# Editing an antibody Fv against an ArsR family transcriptional regulator

Target, an ArsR family transcriptional regulator: MLKRPVGGQRLEILEWLRDPAAHFPPQRHGDPVEDGVTAAAVAAKLGVPLAVATTHLGLLAGIGAVRTKKIRWRTFYRPDEVRIAEVARMFEKGW

Starting Fv, with heavy (HC) and light (LC) chains each numbered sequentially: VH: EVTLKESGPALVKPTQTLTLTCTFSGFSLSTSGGAVGWIRQPPGKALEWLANIFGSDDKDYNPSLKNRLTISKDTSKNQVVLTMTNMDPVDTATYYCARQDDGLFGVWGQGTMVTVSS VL: DIQMTQSPSSLSASVGDRVTITCLASEDIYDDLAWYQQKPGKAPKLLIYAADTLESGVPSRFSGSGSGTDYTLTISSLQPEDFATYYCQQQYGDHLTFGGGTKVEIK

Predicted starting complex, target first:
Amino acid sequence: MLKRPVGGQRLEILEWLRDPAAHFPPQRHGDPVEDGVTAAAVAAKLGVPLAVATTHLGLLAGIGAVRTKKIRWRTFYRPDEVRIAEVARMFEKGW
Amino acid sequence: EVTLKESGPALVKPTQTLTLTCTFSGFSLSTSGGAVGWIRQPPGKALEWLANIFGSDDKDYNPSLKNRLTISKDTSKNQVVLTMTNMDPVDTATYYCARQDDGLFGVWGQGTMVTVSS
Amino acid sequence: DIQMTQSPSSLSASVGDRVTITCLASEDIYDDLAWYQQKPGKAPKLLIYAADTLESGVPSRFSGSGSGTDYTLTISSLQPEDFATYYCQQQYGDHLTFGGGTKVEIK
Repeated sequence: MLKRPVGGQRLEILEWLRDPAAHFPPQRHGDPVEDGVTAAAVAAKLGVPLAVATTHLGLLAGIGAVRTKKIRWRTFYRPDEVRIAEVARMFEKGW
Repeated sequence: EVTLKESGPALVKPTQTLTLTCTFSGFSLSTSGGAVGWIRQPPGKALEWLANIFGSDDKDYNPSLKNRLTISKDTSKNQVVLTMTNMDPVDTATYYCARQDDGLFGVWGQGTMVTVSS
Repeated sequence: DIQMTQSPSSLSASVGDRVTITCLASEDIYDDLAWYQQKPGKAPKLLIYAADTLESGVPSRFSGSGSGTDYTLTISSLQPEDFATYYCQQQYGDHLTFGGGTKVEIK
């Protein structure tokens, strides 16, 4: 089994957010396409603690690759398609 | 790694105002989608949610305590402050701050015991 | 507000026993239910969220189930380190509320 770099997990998250219906179960709160995906959904899919998933999503939001929307208790994360292309080149640049 | 730590007085007299500070690291409220919340627990009793503050400065309070609670943040210091007025012996409890994501408290501080006594 | 009624308030069990703890919401909470473990002198620890999703690092002997108003935490084979108080918490309503807690004692 090969260890995946931390940057690899963030690239996977970006892939999933671009096609949330293919990668996440239906959400009870917010529409995955229109609003985005929650940190809890990402944590469950990665098999990591909730705080770890939120850290990844916060970093992606900080560089502009994802946008956030707050509805009640939840923050939803959706892709910024232009910035994803730029961020993907950045992650792959030394690859 | 996300960590939080509560600080404030261990002893408060009845009618005084309690001020608690939560200092956290490993995230920033200015860029995060989450919140910091406060929860208390009287000795041997259940947990009680008090308040949340989001990076957007949205705030939510426990309605039974709303008139007594104020929550604020200083994002440059990674601090959240809770103020609770008119303390009474029934408010004796351990007070926790915690990182809140999606209405869930995934990372907690160690808690600080506050005793309200003459 | 949504009231959470937890039962039993306490129980004693032997190592290896199957333990169940129930949490009843005063109205439908649509699986917006979490479980926390709290050991004496420590902060609570998130175990389960969305009724049945285990937080990473939680042993597989813990499981959650239920829907609507009725939710259950199960420990399939109780271990000595499972001595703790367990709390449910709902996140559906306008205000977050916890159950009264269930203290699990090892015989």

All structures and outcomes here were computed, and none was checked by experiment.

## Trial 1

Changing HC serine 56 to glycine and LC tyrosine 92 to arginine was predicted to leave affinity about the same. HC position 56, in CDR-H2, made no stable contact either way. In CDR-L3, arginine lay against target His29 as tyrosine had, suggesting that this contact did not require a ring. The starting design was retained.

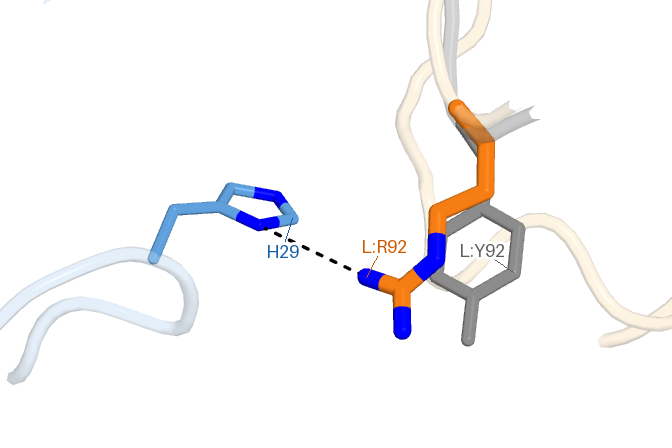
LC tyrosine 92 to arginine beside target His29, with the old side chain gray, the new one orange and the target blue. Here and below, any dashes link polar atoms that lie close in one sampled model; the text follows the consensus of the predictions, so the two can differ.

## Trial 2

Introduced together, LC tyrosine 49 to glutamate, glutamine 91 to glutamate and aspartate 94 to lysine lowered predicted affinity. In CDR-L3, Glu91 gained a salt bridge to target Arg74, but the charge reversal at 94 removed one to target Arg72. Framework position 49 stopped packing against target Ala40, and contacts with target Pro49 and Leu50 were lost elsewhere. These losses probably outweighed the new bridge, and the edits were dropped.

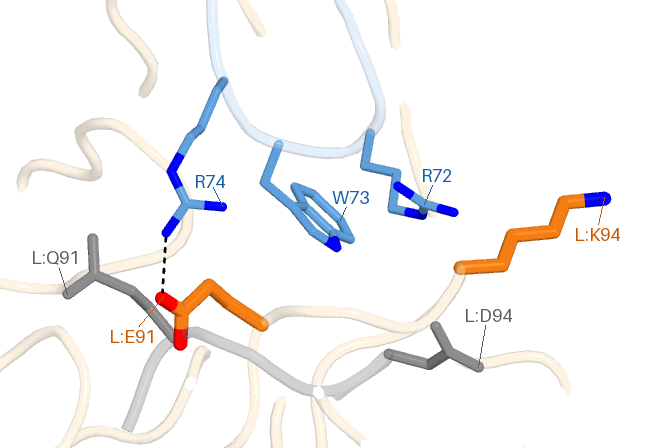
LC glutamine 91 to glutamate and aspartate 94 to lysine, with target Arg72, Trp73 and Arg74.

## Trial 3

With HC arginine 99 changed to alanine, modelled binding improved over the starting design. This CDR-H3 position gave up its contact with target Thr54, while HC Gly103 gained a hydrogen bond with target Trp73, backbone to backbone. Removing a long, positive side chain may have let the loop settle against a target surface rich in arginine. This became the best design so far.

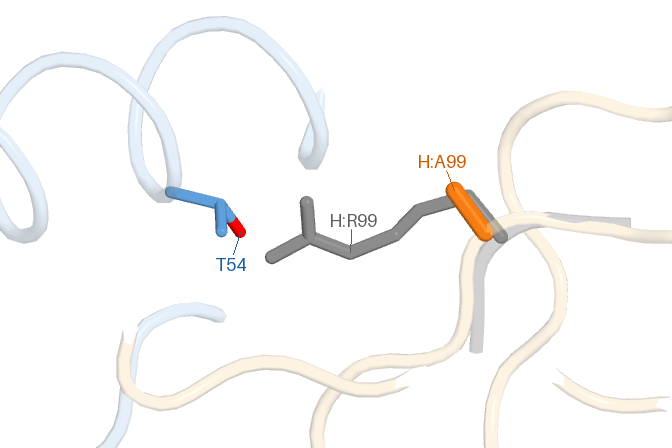
HC arginine 99 to alanine, with target Thr54.

## Trial 4

The HC glycine 103 to glutamate edit sharply reduced predicted affinity and was discarded. Glycine had supplied the CDR-H3 backbone bond to target Trp73. The variant could not be placed reliably on the target, so its contacts are unknown, but the loop may have lacked room for a side chain here.

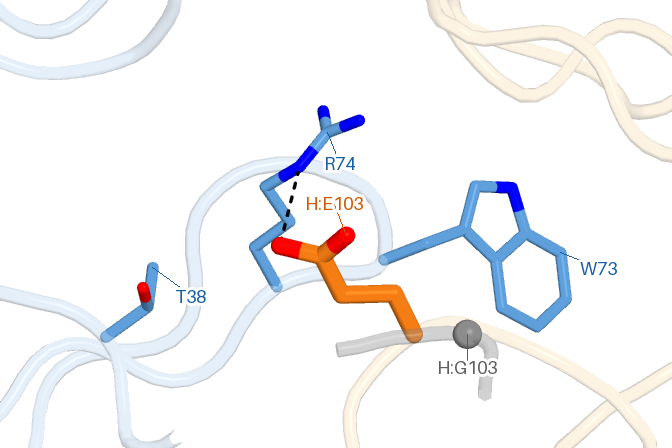
HC glycine 103 to glutamate, with target Thr38, Trp73 and Arg74.

## Trial 5

Introduced into CDR-H3, HC leucine 104 to lysine gave much weaker computed binding and was not kept. Leucine had rested against target Leu50, whereas lysine yielded no dependable bound structure. A charged group was probably a poor replacement in that hydrophobic pairing.

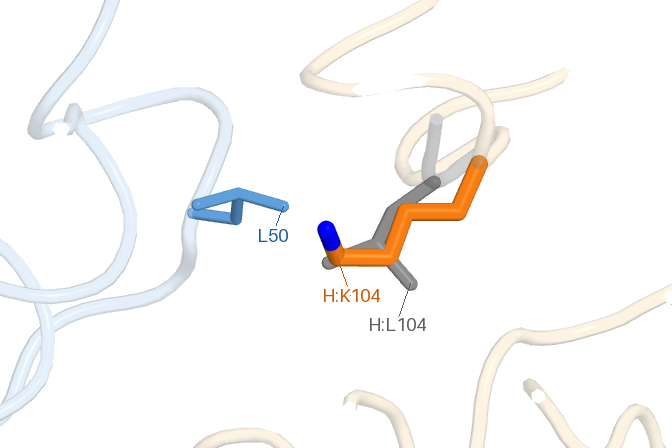
HC leucine 104 to lysine, with target Leu50.

## Trial 6

For LC leucine 96 to glutamine, predicted binding fell below that of the best design so far. This CDR-L3 leucine had packed against target Trp73, which glutamine only grazed. HC Trp49 and Asp60 also lost their packing there, suggesting that the nonpolar leucine helped seat the ring between both chains. Leucine stayed.

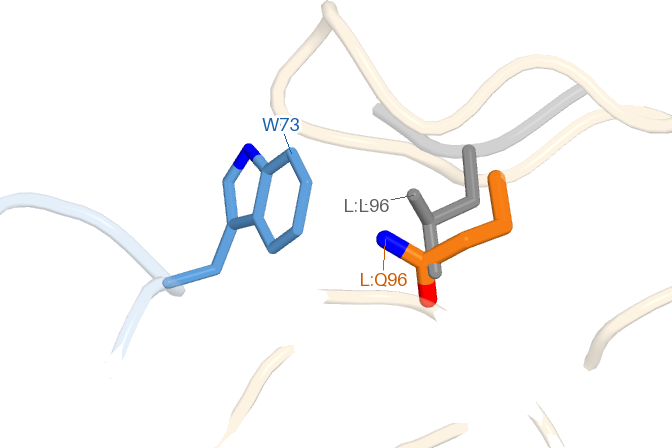
LC leucine 96 to glutamine, with target Trp73.

## Trial 7

Changing HC glycine 34 to leucine and LC histidine 95 to methionine reduced predicted affinity. In CDR-H1, glycine had skimmed target Thr75 and Tyr77, while leucine packed against target Thr54. The CDR-L3 position stayed marginal to target Trp73. HC Gly103 lost its backbone bond, perhaps because added bulk shifted the loops, though neither edit was tested alone. Both were dropped.

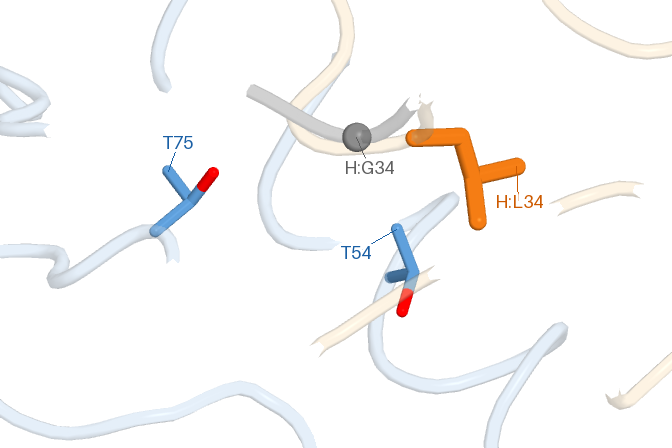
HC glycine 34 to leucine, with target Thr54 and Thr75.

## Trial 8

Made together, HC aspartate 60 to methionine, LC glutamate 55 to valine and LC histidine 95 to valine compromised modelled affinity. Methionine preserved the CDR-H2 packing against target Trp73, and LC position 95 lost only a glancing contact. The likeliest cost was in CDR-L2, where Val55 reproduced neither glutamate's packing against target Pro49 nor its hydrogen bond to the backbone of target Leu50. None was kept.

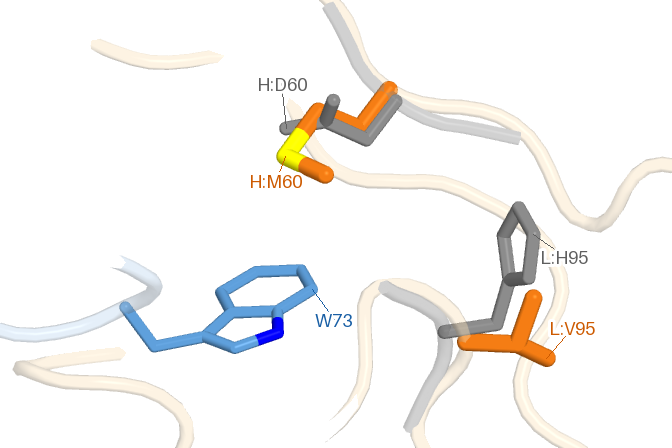
HC aspartate 60 to methionine and LC histidine 95 to valine near target Trp73, with the old binder overlaid on the new pose.

## Trial 9

After HC aspartate 58 to glutamine, HC aspartate 102 to isoleucine and LC tyrosine 92 to asparagine, predicted binding deteriorated severely, leaving no trustworthy complex. HC Asp58 in CDR-H2 had formed a salt bridge with target Lys70, and LC Tyr92 had contacted target His29. HC Asp102 in CDR-H3 had hydrogen bonded to the target backbone at Ala39 and Ala40, which an isoleucine side chain cannot do. Losing both acids was plausibly costly, and the set was rejected.

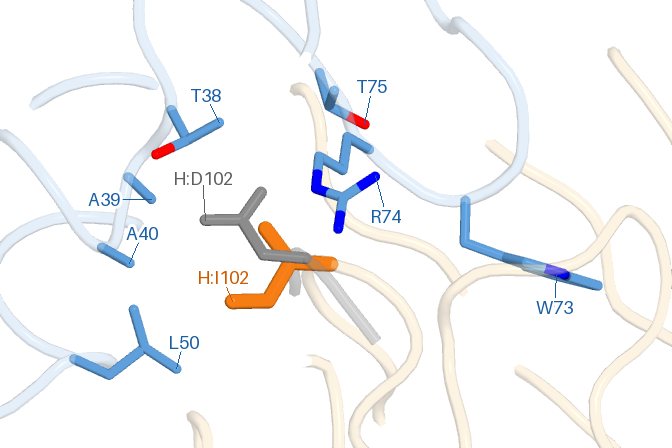
HC aspartate 102 to isoleucine, with target residues including Thr38, Ala39, Ala40 and Arg74.

## Trial 10

The combination of HC glycine 26 to asparagine, HC glutamine 100 to leucine and LC aspartate 32 to tryptophan greatly reduced expected affinity and was discarded. No reliable complex emerged. The HC residues, in CDR-H1 and CDR-H3, had hardly met the target. That makes LC Asp32 in CDR-L1 the main suspect, since it had hydrogen bonded to target His29 and paired with the charge of target Arg74.

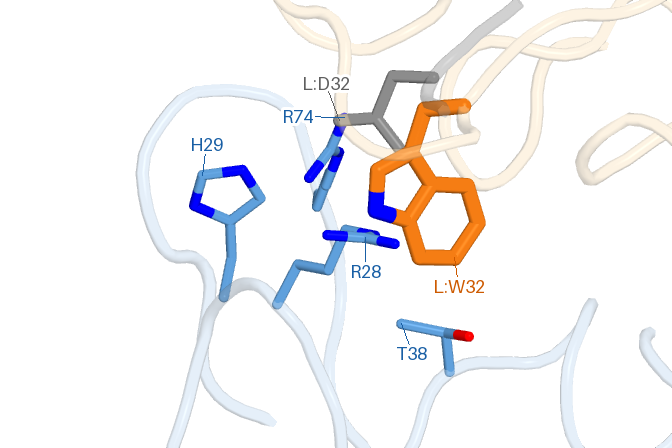
LC aspartate 32 to tryptophan, with target Arg28, His29, Thr38 and Arg74.

## Trial 11

Introduced as a pair, HC phenylalanine 54 to glutamate and LC aspartate 32 to glutamine gave far lower predicted affinity, again without a credible structure. The first removed a CDR-H2 ring that had lain against target Lys70 and Trp73. The second preserved polarity but removed the charge facing target Arg74. Either could have been responsible, and neither was retained.

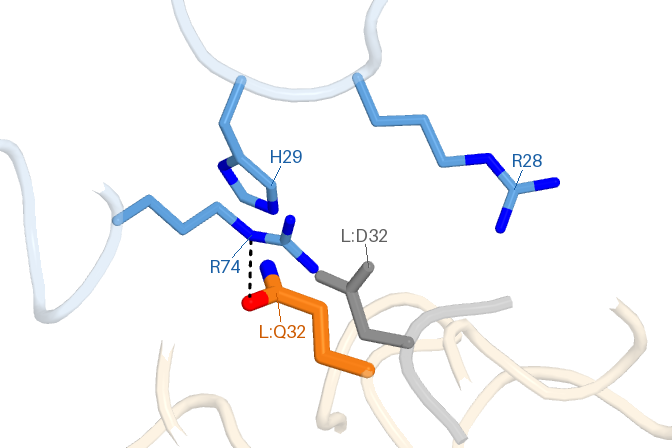
LC aspartate 32 to glutamine, with target Arg28, His29 and Arg74.

## Trial 12

With HC threonine 31 to tyrosine and LC serine 56 to tyrosine, computed binding was essentially unchanged. The CDR-H1 contact moved from target Gly62 to Gly58 and Ala61. In CDR-L2, tyrosine covered target Gly47, Val48 and Pro49 but lost serine's hydrogen bond to Gly47. HC Gly103 also lost its bond, so extra packing may merely have offset the losses. The edits were not carried forward.

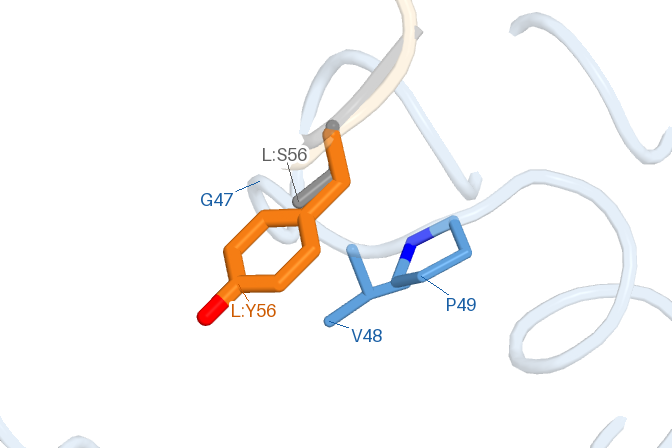
LC serine 56 to tyrosine, with target Gly47, Val48 and Pro49.

## Trial 13

Changing HC glycine 33 to histidine and HC glutamine 100 to valine weakened predicted affinity. In CDR-H1, histidine packed against target Thr54, Gly58 and Tyr77 in place of glycine's backbone bond to target Thr75. Valine made no lasting contact, and CDR-H3 lost hydrogen bonds to target Ala40 and Trp73. The new packing apparently could not compensate, and both edits were dropped.

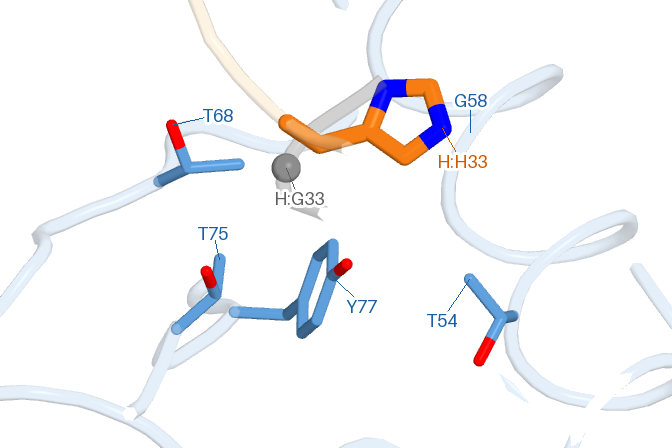
HC glycine 33 to histidine, with target residues including Thr54, Gly58, Thr75 and Tyr77.

## Trial 14

Placed in CDR-L3, LC glutamine 91 to tryptophan lowered modelled affinity. Glutamine had only brushed target Trp73 and Arg74. Tryptophan packed against that arginine, but HC Asp58 lost its packing against target Lys70, so the large ring may have disturbed the wider fit. The edit was rejected.

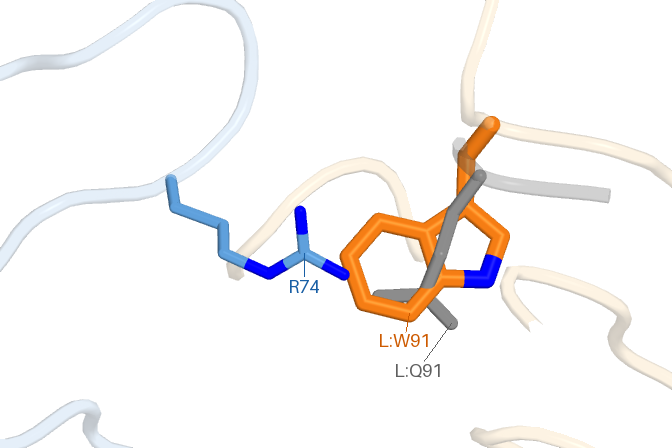
LC glutamine 91 to tryptophan, with target Arg74.

## Trial 15

For HC phenylalanine 54 to tryptophan with HC aspartate 60 to asparagine, predicted binding improved on the best design so far. Both CDR-H2 positions kept their partners: target Lys70 and Trp73 for 54, and target Trp73 for 60. LC Gly93 gained a backbone bond to target Arg72, while LC Tyr92 left target His29. A broader ring may have packed better, but the contacts do not clearly explain the gain. Both edits were carried forward.

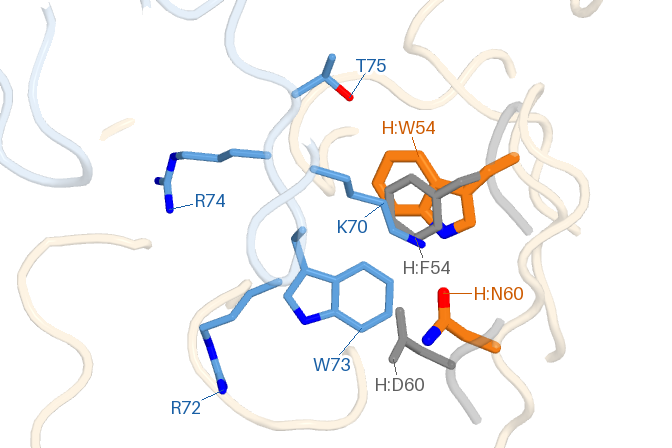
HC phenylalanine 54 to tryptophan and aspartate 60 to asparagine, with target residues including Lys70, Arg72 and Trp73.

## Trial 16

The set of HC glycine 33 to methionine, HC glycine 103 to tryptophan and LC aspartate 31 to glutamate drastically reduced predicted affinity and was discarded. The glycines had made backbone bonds to target Thr75 and Trp73, and the CDR-L1 aspartate a salt bridge to target Arg28. No convincing complex remained to inspect, but crowding at the glycines would fit trials 4 and 13.

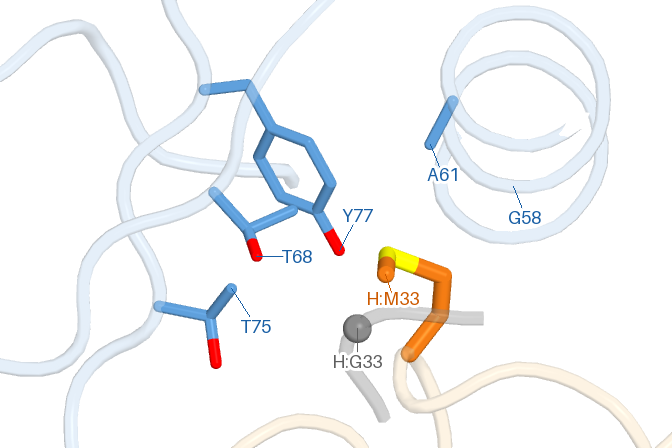
HC glycine 33 to methionine, with target residues including Gly58, Thr75 and Tyr77.

## Trial 17

Introduced together, HC aspartate 102 to glutamate, LC glutamine 91 to asparagine and LC histidine 95 to alanine improved predicted affinity. HC Asp102 had been bonding to the target backbone at Ala40 and Thr75. Glutamate bonded to target Ala39 and Ala40, added a salt bridge to target Arg74, and took over HC Gly103's backbone bond with target Trp73.

LC Asn91 remained peripheral, and LC Ala95 had no stable contact. The acid's longer reach is therefore a plausible explanation, although it was not tested alone. All three edits were kept.

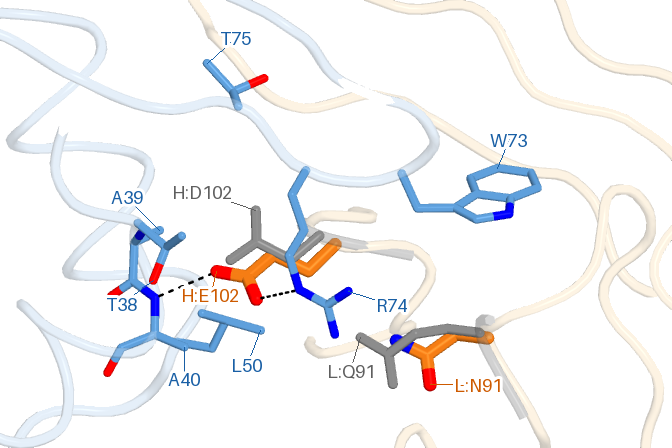
HC aspartate 102 to glutamate and LC glutamine 91 to asparagine, with target residues including Ala39, Ala40, Trp73 and Arg74.

## What this target wants from a binder

Trial 17 gave the best design overall, carrying HC Trp54, Asn60, Ala99 and Glu102 with LC Asn91 and Ala95. It was predicted to bind far better than the start, with moderate confidence in its interface.

Final sequence: VH: EVTLKESGPALVKPTQTLTLTCTFSGFSLSTSGGAVGWIRQPPGKALEWLANIWGSDDKNYNPSLKNRLTISKDTSKNQVVLTMTNMDPVDTATYYCAAQDEGLFGVWGQGTMVTVSS VL: DIQMTQSPSSLSASVGDRVTITCLASEDIYDDLAWYQQKPGKAPKLLIYAADTLESGVPSRFSGSGSGTDYTLTISSLQPEDFATYYCQQNYGDALTFGGGTKVEIK

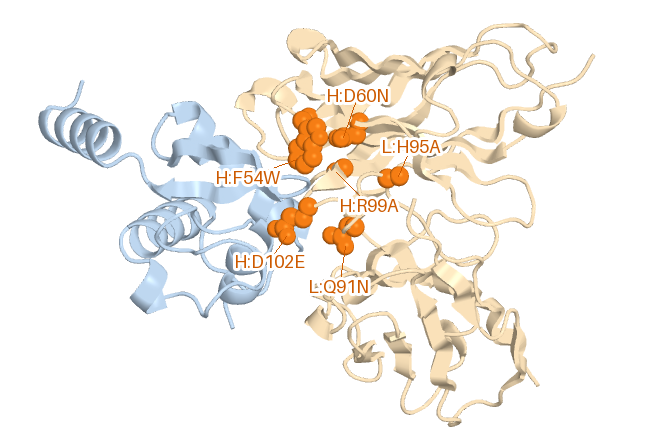
The final complex, with the target pale blue, the binder pale orange and side chains that differ from the start as orange spheres.

The predictions favor a largely aromatic and nonpolar seat for target Trp73, built from HC Trp49, HC Trp54 and LC Leu96, with HC Asn60 alongside. They also favor hydrophobic HC Leu104 against target Leu50.

Around that seat, they favor acids facing the target's positive residues: HC Glu102 and LC Asp32 for Arg74, HC Asp58 for Lys70, LC Asp94 for Arg72 and LC Asp31 for Arg28. HC Glu102 and LC Glu55 also hydrogen bond to the target backbone. Most of this evidence came from combined edits, so individual contributions remain uncertain.

Finally, the predictions favor keeping HC positions 33, 34 and 103 as glycine and HC 99 as alanine. They argue against a bulky ring at LC 91, polar replacements for the two interface leucines, and removing the paired acids. Bulky side chains that gained new contacts often still gave weaker predicted binding.